Client: What catches my eye at this site is a tryptophan on one of the target's helices, facing the binder. The target is a YafQ family toxin from a type II toxin-antitoxin system of Gammaproteobacteria, and the binder is a helical minibinder of 65 residues.

The target sequence is: MAKGSKKNSKGKDAPKRPAELLPRKLDYTSQFARSWERYNKAGRYDLSQIREVCQYLVWRMPLPAQYRDHELAGKPWMGHRELHLDGDFLLVYQRNEEKNLIMLIDIGTHSELFG

The starting binder is: SVPELLAEAARRGLTDKESLAEFRKYAYALLKKKYGGSVSEEEIREAATDEAKRLLFMYKMAINQ

Here is the predicted structure of the unmutated complex.
């Protein structure tokens, strides 16, 4: 049984509140747009999952575990995240909290993106 | 729902401008419900515009599929 109580940090209001919790803006790179057009033409993958993922990201909803969302490590991918749309088909994006923005960087297979 | 919203825009053959107007109305209603009383009306309207642009992006992706 914990005997500690939460420290009172003064009881003052948090400085930035609901405006910081608004849905994120969405943008994308020209590289994402070119890759999207290529995969759309090929028809191999259901690109509607990108719309679903964007809904979660923009509206600050927890991503389903199936997407295996995680940070990328190492240069030049510092500050980037990836998730799995289908097997080895990935979305690479950035979450810019200062700008309240999701930036879609690219889609593709692991070898196409990192190889 | 977003899929129904996008399908309706496609069936009606809406222009980008018309779609933005419809998407903004949809987004505004959701944002007002969720954030009404928590943020200013101006903030809600701005967020609705941003969300409408996102929905237009998604719509254009869907119709080019």
């Amino acid at each position: 049984m914990a005997k500690g109580s939460k420290k009172n940090s003064k009881g003052k209001d948090a400085p930035k509140r609901p405006a910081e919790l608004l849905p994120r803006k969405l943008d994308y790179t020209s590289q994402f747009a070119r890759s999207w057009e290529r995969y759309n033409k090929a028809g191999r993958y259901d690109l509607s999952q990108i719309r679903e993922v964007c809904q979660y990201l923009v509206w600050r909803m927890p991503l389903p575990a199936q997407y295996r969302d995680h940070e990328l490590a190492g240069k030049p991918w510092m500050g980037h995240r990836e998730l799995h749309l289908d097997g080895d088909f990935l979305l690479v994006y950035q979450r810019n909290e200062e700008k309240n923005l999701i930036m879609l960087i690219d889609i593709g297979t692991h070898s196409e993106l990192f190889g | 729902s977003v899929p129904e919203l996008l399908a309706e825009a496609a069936r009606r053959g809406l222009t980008d401008k018309e779609s933005l107007a419809e998407f903004r109305k949809y987004a505004y209603a959701l944002l007002k419900k969720k954030y009404g009383g928590s943020v200013s009306e101006e903030e809600i309207r701005e967020a609705a515009t941003d969300e409408a642009k996102r929905l237009l992006f998604m719509y254009k992706m869907a119709i080019n599929q």

Consultant: That tryptophan is W59. The binder's second helix lies against it and against the target's loop from L21 to P23, while its third helix runs past the target's strand at L26 and Y28 toward W36. However believable they seem, the structures and binding effects here are all computed, not measured. Each mutant is compared with the template, meaning the best design so far.

Client: Tell me whether F57→I affects how the binder binds the target.

Consultant: It seems to: predicted binding improves greatly. On the binder's third helix, phenylalanine and isoleucine both rest against the target's L26 and Y28, and the binder's V39 now also reaches target A19. The smaller, branched side chain may fit this strand more comfortably while remaining hydrophobic. This mutant becomes the template.

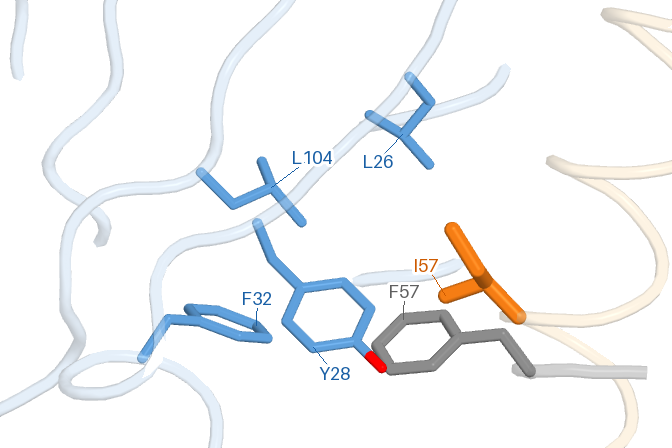
F57→I beside target L26, Y28 and F32, with the old side chain gray, the new one orange and target residues blue. Here and below, any dashes link polar atoms that lie close in one sampled model; a bond that most other predictions lack is treated as absent in the text.

Client: Does E51→H improve binding to the target?

Consultant: No, on this template it makes predicted binding much worse. The glutamate, on the third helix, both touches target W59 and hydrogen-bonds to it. Histidine keeps the touch but loses the bond, which is the likely cost. New contacts from binder K34 to target W59 and from binder M61 to target R51 do not compensate.

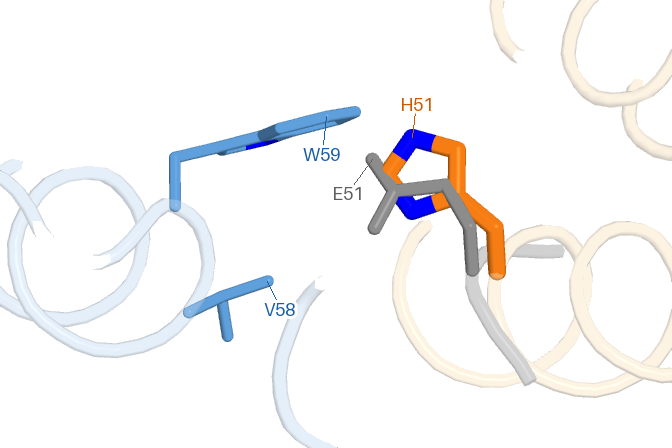
E51→H beside target V58 and W59.

Client: Is binding lower or higher after L31→F?

Consultant: Much lower, in the prediction. Either side chain reaches from the second helix to target P23 and W59, but with phenylalanine the binder shifts. Its E51 loses the hydrogen bond to target W59, and its S38 and V39 leave target P18 and A19, respectively. The ring is probably too bulky for this spot.

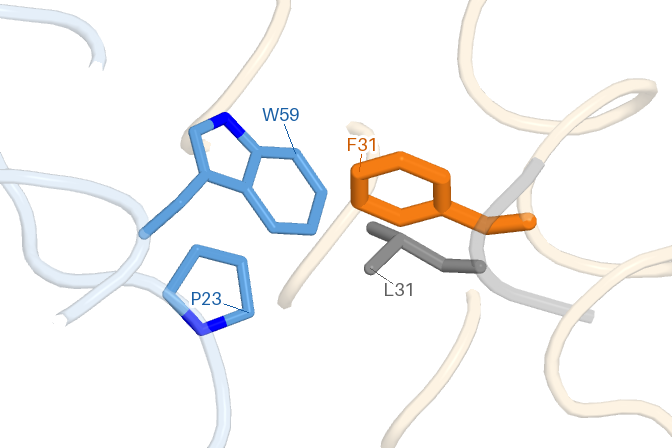
L31→F with target P23 and W59.

Client: Would you expect D50→Y to loosen this binder's hold on the target?

Consultant: Yes, the modelled hold loosens a great deal. Tyrosine lies against target K25 from the third helix, as aspartate does, but binder S38 leaves target P18 and binder V39 leaves target A19. A negative charge may suit the neighboring lysine better, although the aspartate shows no salt bridge to it.

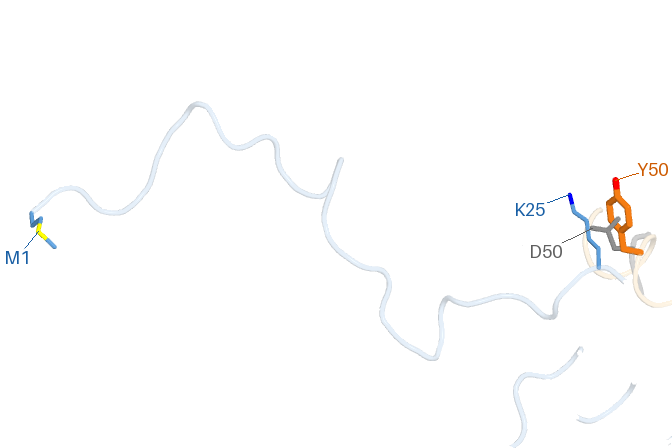
D50→Y near target M1 and K25.

Client: Tell me whether L6→Q affects binding.

Consultant: It seems to: computed binding weakens. The leucine, on the first helix, only grazes target R51, and glutamine makes no lasting contact, while binder K34 gains one with target W59. Those contacts hardly explain the loss. Perhaps the leucine helps hold the binder's own helices together.

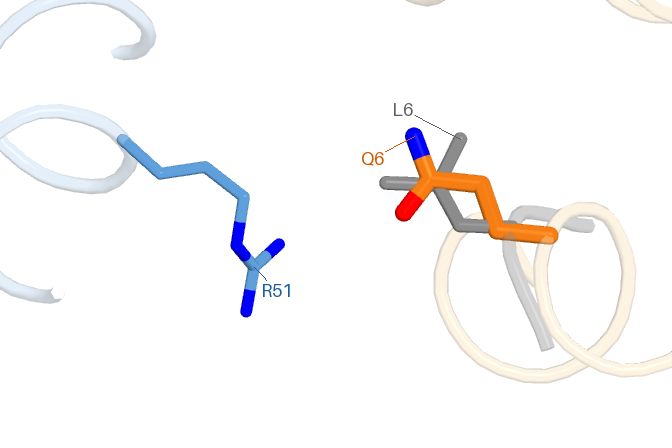
L6→Q near target R51.

Client: Does M61→F improve binding?

Consultant: No, predicted binding is far worse. Methionine, late in the third helix, nestles against target W36 and I50. Phenylalanine gives up I50, spreads across target Y28, F32, A33 and W36, and adds a backbone hydrogen bond to W36. The binder shifts, however, and its loop at S38 and V39 comes off target P18 and A19. Accommodating the ring apparently costs more than the new contacts return.

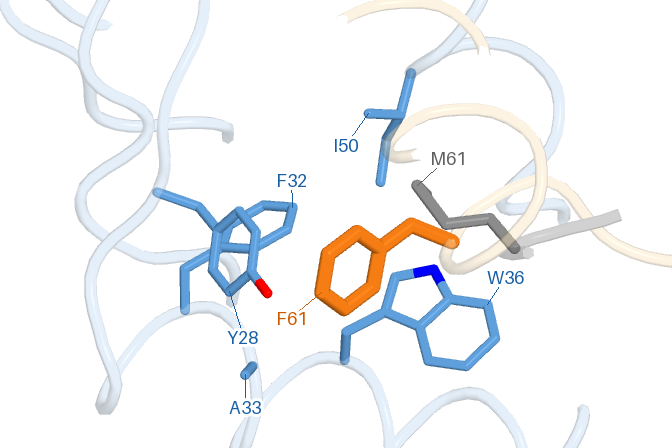
M61→F among target Y28, F32, A33, W36 and I50.

Client: Is binding lower or higher after N64→R?

Consultant: Neither; the prediction is essentially the same. At the end of the third helix, both residues lean on target W36 and make a backbone hydrogen bond to target N40. Arginine adds a salt bridge with target E37, which may be worth little because water competes for exposed charges. The template keeps asparagine.

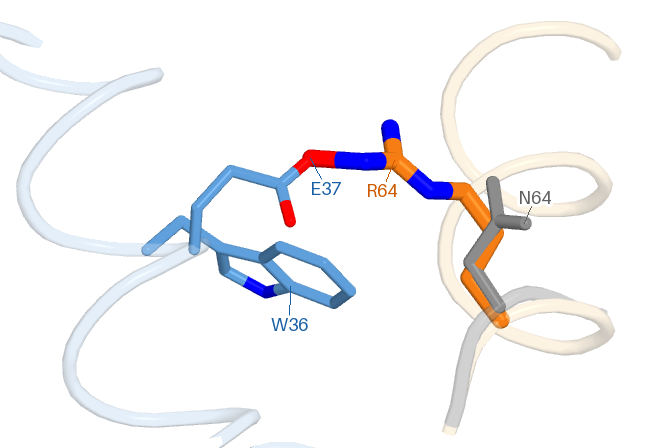
N64→R beside target W36 and E37.

Client: Would you expect V39→G to loosen the hold?

Consultant: Yes, I would expect it to loosen sharply. Valine, in the loop between the binder's second and third helices, sits against target P18 and A19. Glycine holds on to neither, and binder S38 loses P18 too. Removing the side chain probably costs both hydrophobic contact and loop stiffness.

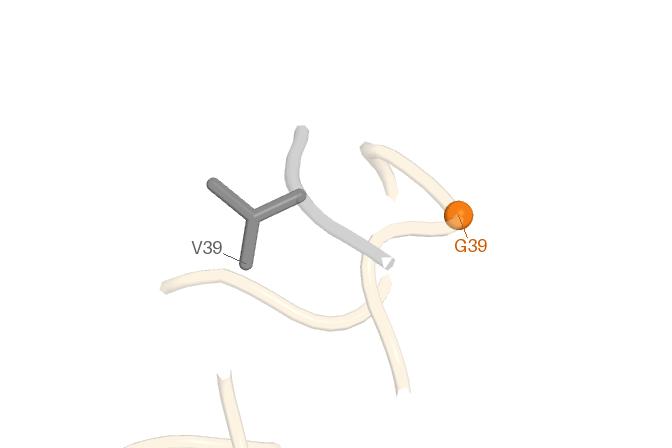
V39→G, with the old binder superimposed on the new pose and no target residue near enough to draw.

Client: Tell me whether E51→I affects how the binder binds.

Consultant: It seems to: predicted binding weakens severely. Glutamate rests on target W59 and hydrogen-bonds to it, whereas with isoleucine the binder cannot be placed reliably, so there are no new contacts to read. An isoleucine side chain cannot make that bond, which may be the reason.

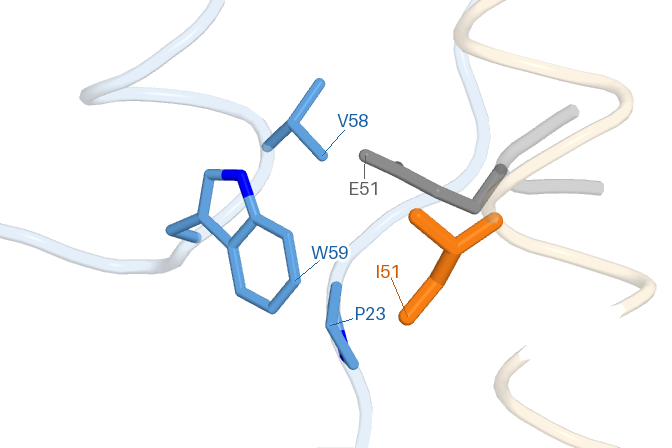
E51→I with target P23, V58 and W59.

Client: Does M61→L improve binding?

Consultant: No, it makes computed binding much worse. Leucine keeps target W36 but exchanges target I50 for F32. Nearby, binder M58 loses target C54, and binder N64 loses its backbone hydrogen bond to target N40. Hydrophobicity alone seems insufficient here, and methionine's slender, flexible reach may be what fits.

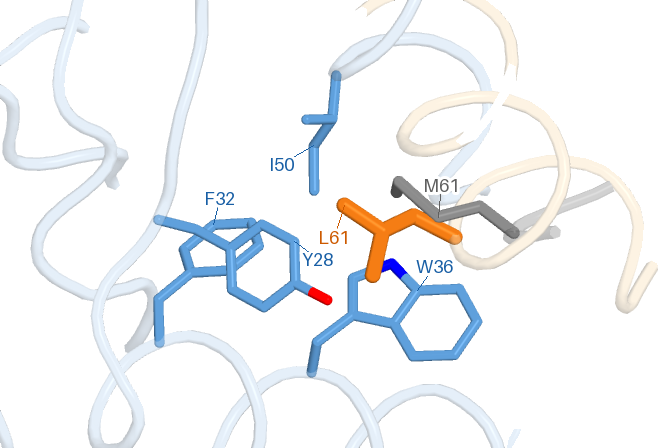
M61→L among target Y28, F32, W36 and I50.

Client: Is binding lower or higher after Q65→H?

Consultant: Lower, as modelled. The binder's terminal glutamine only brushes target W36, N40, L47 and S48, while histidine forms a hydrogen bond to N40. The contacts don't explain the decline, and they show that an added hydrogen bond is no guarantee of a better design.

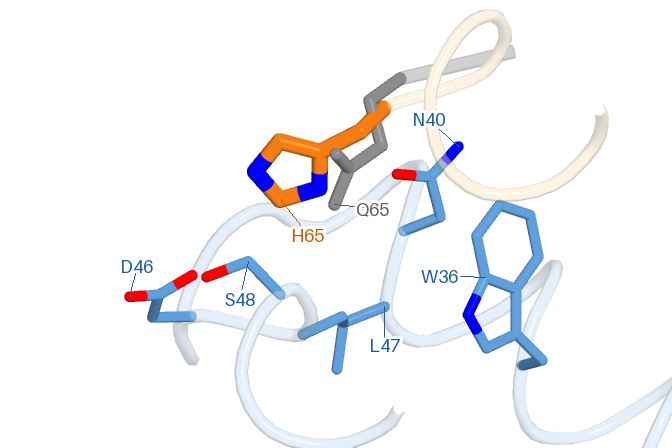
Q65→H near target W36, N40, L47 and S48.

Client: Would you expect E51→F to loosen the binder's hold?

Consultant: Yes, the predicted hold is far looser. Glutamate's hydrogen bond to target W59 is no longer possible, and no trustworthy arrangement of the complex emerges. An aromatic ring might in principle stack on tryptophan, but nothing suggests that it replaces the polar interaction here.

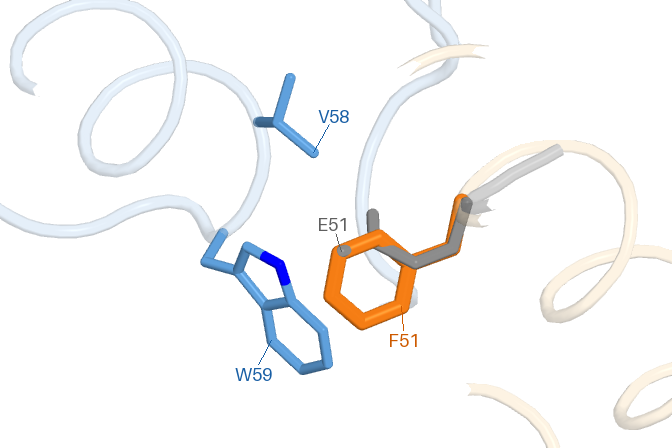
E51→F overlaid on the template's pose, beside target V58 and W59.

Client: Tell me whether E51→K affects binding.

Consultant: It seems to: computed binding falls steeply, and the binder's position becomes uncertain. Lysine reverses the charge and cannot accept a hydrogen bond from the ring NH of target W59. Together with the histidine, isoleucine and phenylalanine mutants, this suggests that the present template depends on glutamate's bond.

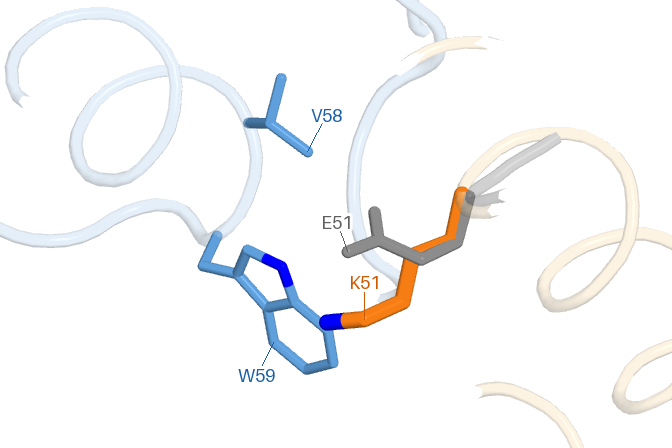
E51→K overlaid on the template's pose, beside target V58 and W59.

Client: Does R54→Y improve binding to the target?

Consultant: Yes, predicted binding improves. Arginine, midway along the third helix, lies against target L26 and V58. Tyrosine keeps both and adds target C54, and its ring plausibly suits this nonpolar patch better than a charged group does. Binder M61 and A62 gain contact with target R51. Meanwhile, binder E51 leaves target W59, hydrogen bond included, and touches target P23 instead. The template is now F57→I/R54→Y.

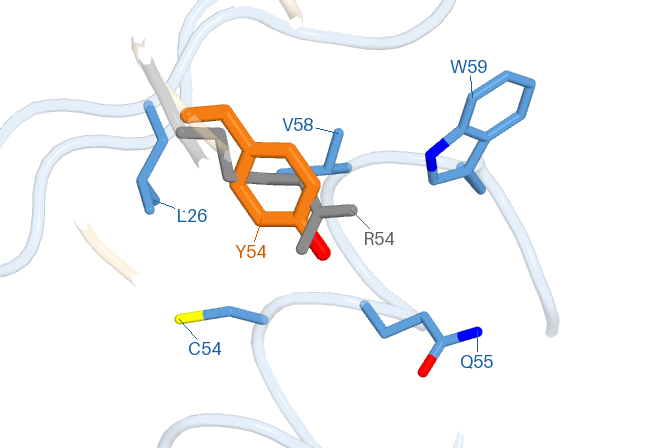
R54→Y among target L26, C54, Q55, V58 and W59.

Client: Is binding lower or higher after Y35→Q?

Consultant: Far lower, by prediction. This tyrosine on the second helix covers target A19, L21, L22 and P23 and hydrogen-bonds to the backbone of L21. With glutamine, the binder finds no dependable placement. Glutamine can form hydrogen bonds too, but it presumably lacks the reach and broad surface to hold this loop.

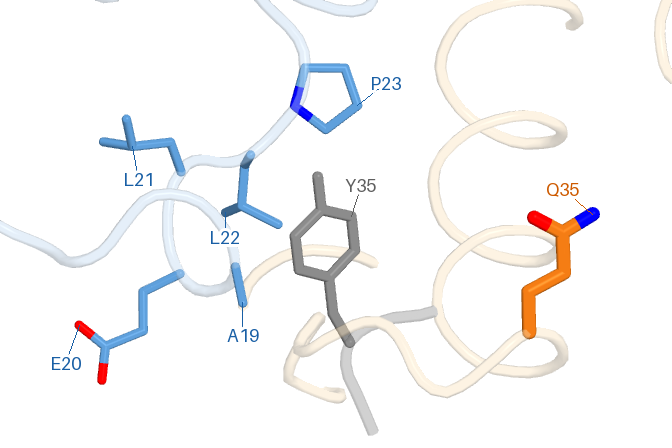
Y35→Q overlaid on the template's pose, along target residues A19 to P23.

Client: Would you expect E51→H to loosen the hold of the current template?

Consultant: No, it tightens the modelled hold. Here glutamate touches only target P23, while histidine touches both P23 and W59, and binder K34 also meets W59. With arginine at binder position 54, this mutation sacrifices a hydrogen bond. With tyrosine there, the bond is already gone, so the ring can probably add contact at little cost. The template becomes F57→I/R54→Y/E51→H.

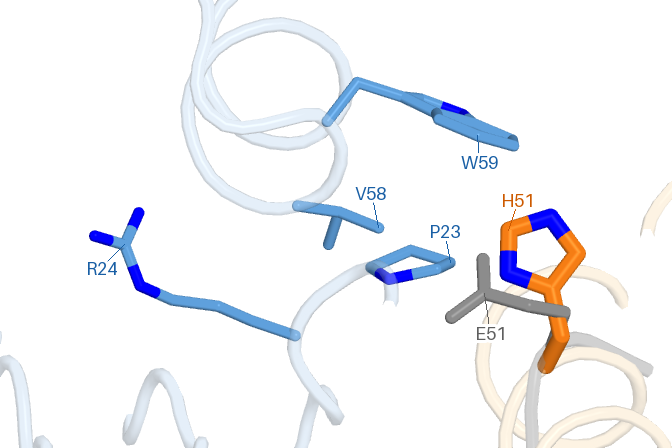
E51→H with target P23, R24, V58 and W59.

Client: Tell me whether M61→R affects binding.

Consultant: It seems to: predicted binding weakens. In this template, methionine sits among target F32, W36, I50 and R51. Arginine retains only W36, adding a backbone hydrogen bond to it and a salt bridge with target E37. Binder N64 and Q65 lose target W36, and N64 loses its bond to target N40. The new polar contacts apparently cannot repay the lost packing.

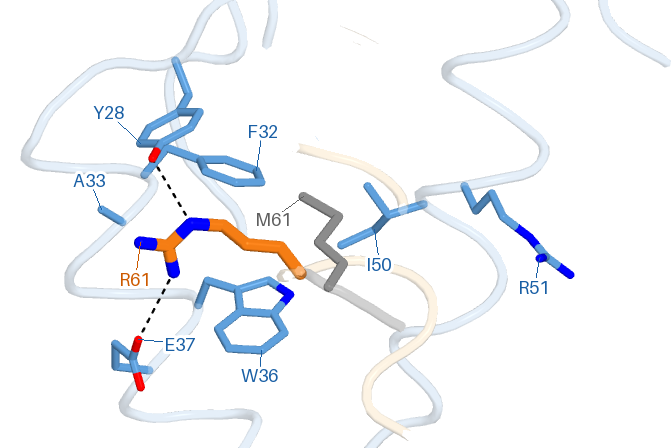
M61→R among target F32, W36, E37, I50 and R51.

Client: Does E43→N improve binding?

Consultant: No, it's predicted to be roughly neutral. Glutamate, early in the third helix, forms a salt bridge with target K16, while asparagine merely skims target L22. That bridge to a loop lysine seems to contribute little. The template keeps glutamate.

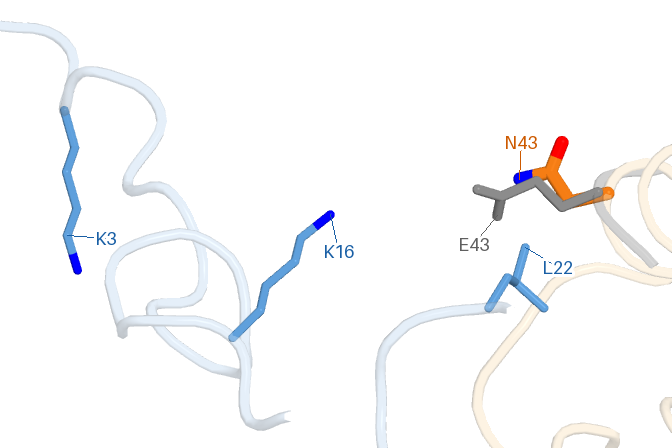
E43→N near target K3, K16 and L22.

Client: Is binding lower or higher after D50→I?

Consultant: Lower, as computed. Isoleucine keeps aspartate's contact with target K25 and adds target P23, but the binder shifts. Its K34 and Y35 form polar contacts with target E20, and Y35 reaches target P18, while its L30 and K34 leave target W59 and its L31 leaves P23. As with tyrosine here, losing the negative charge near the target's lysine may matter.

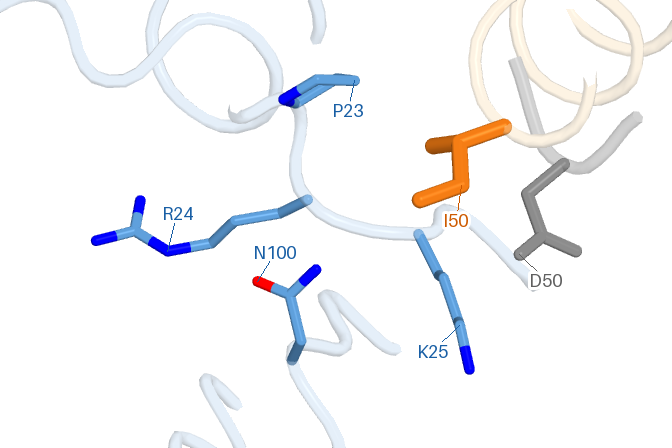
D50→I beside target P23, R24 and K25.

Client: Which design comes out best overall?

Consultant: F57→I/R54→Y/E51→H, which is predicted to bind far better than the starting binder and has a confidently modelled interface.

Its sequence is: SVPELLAEAARRGLTDKESLAEFRKYAYALLKKKYGGSVSEEEIREAATDHAKYLLIMYKMAINQ

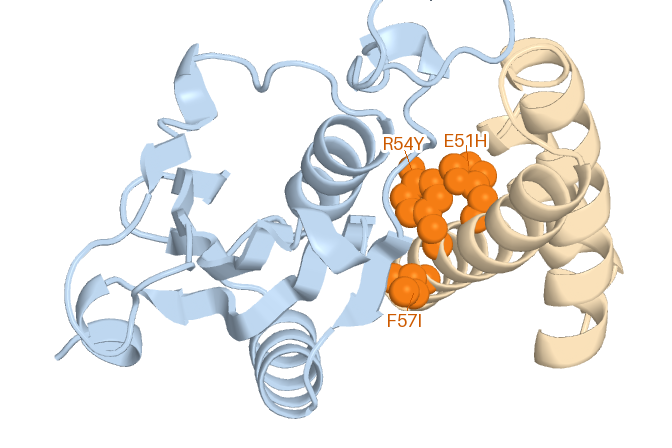
The whole final complex, with the target pale blue, the binder pale orange and the side chains from F57→I/R54→Y/E51→H as orange spheres.

Client: So what does this target want from a binder?

Consultant: The predictions favor a largely hydrophobic face on the binder's third helix: a compact, branched I57 against target L26 and Y28, an aromatic Y54 against target L26, C54 and V58, and a flexible M61 reaching both W36 and I50 of the target. On the second helix, they favor leucine at 31 beside target P23, and tyrosine at 35 to cover the target's loop and bond to its backbone.

Near target W59, the preferred residue at binder position 51 depends on its neighbor: a hydrogen-bonding glutamate alongside binder R54, but histidine alongside Y54. Those positions are best judged together. The predictions also favor keeping the binder's D50 near target K25, as well as its L6 and Q65, though the reasons are less clear.

They argue against phenylalanine at binder positions 31 and 61, leucine or arginine at 61, glutamine at 35 and glycine at 39. Peripheral salt bridges to target K16 or E37 appear to count for little, and extra contacts at one position tend not to pay when they pull the rest of the binder out of place.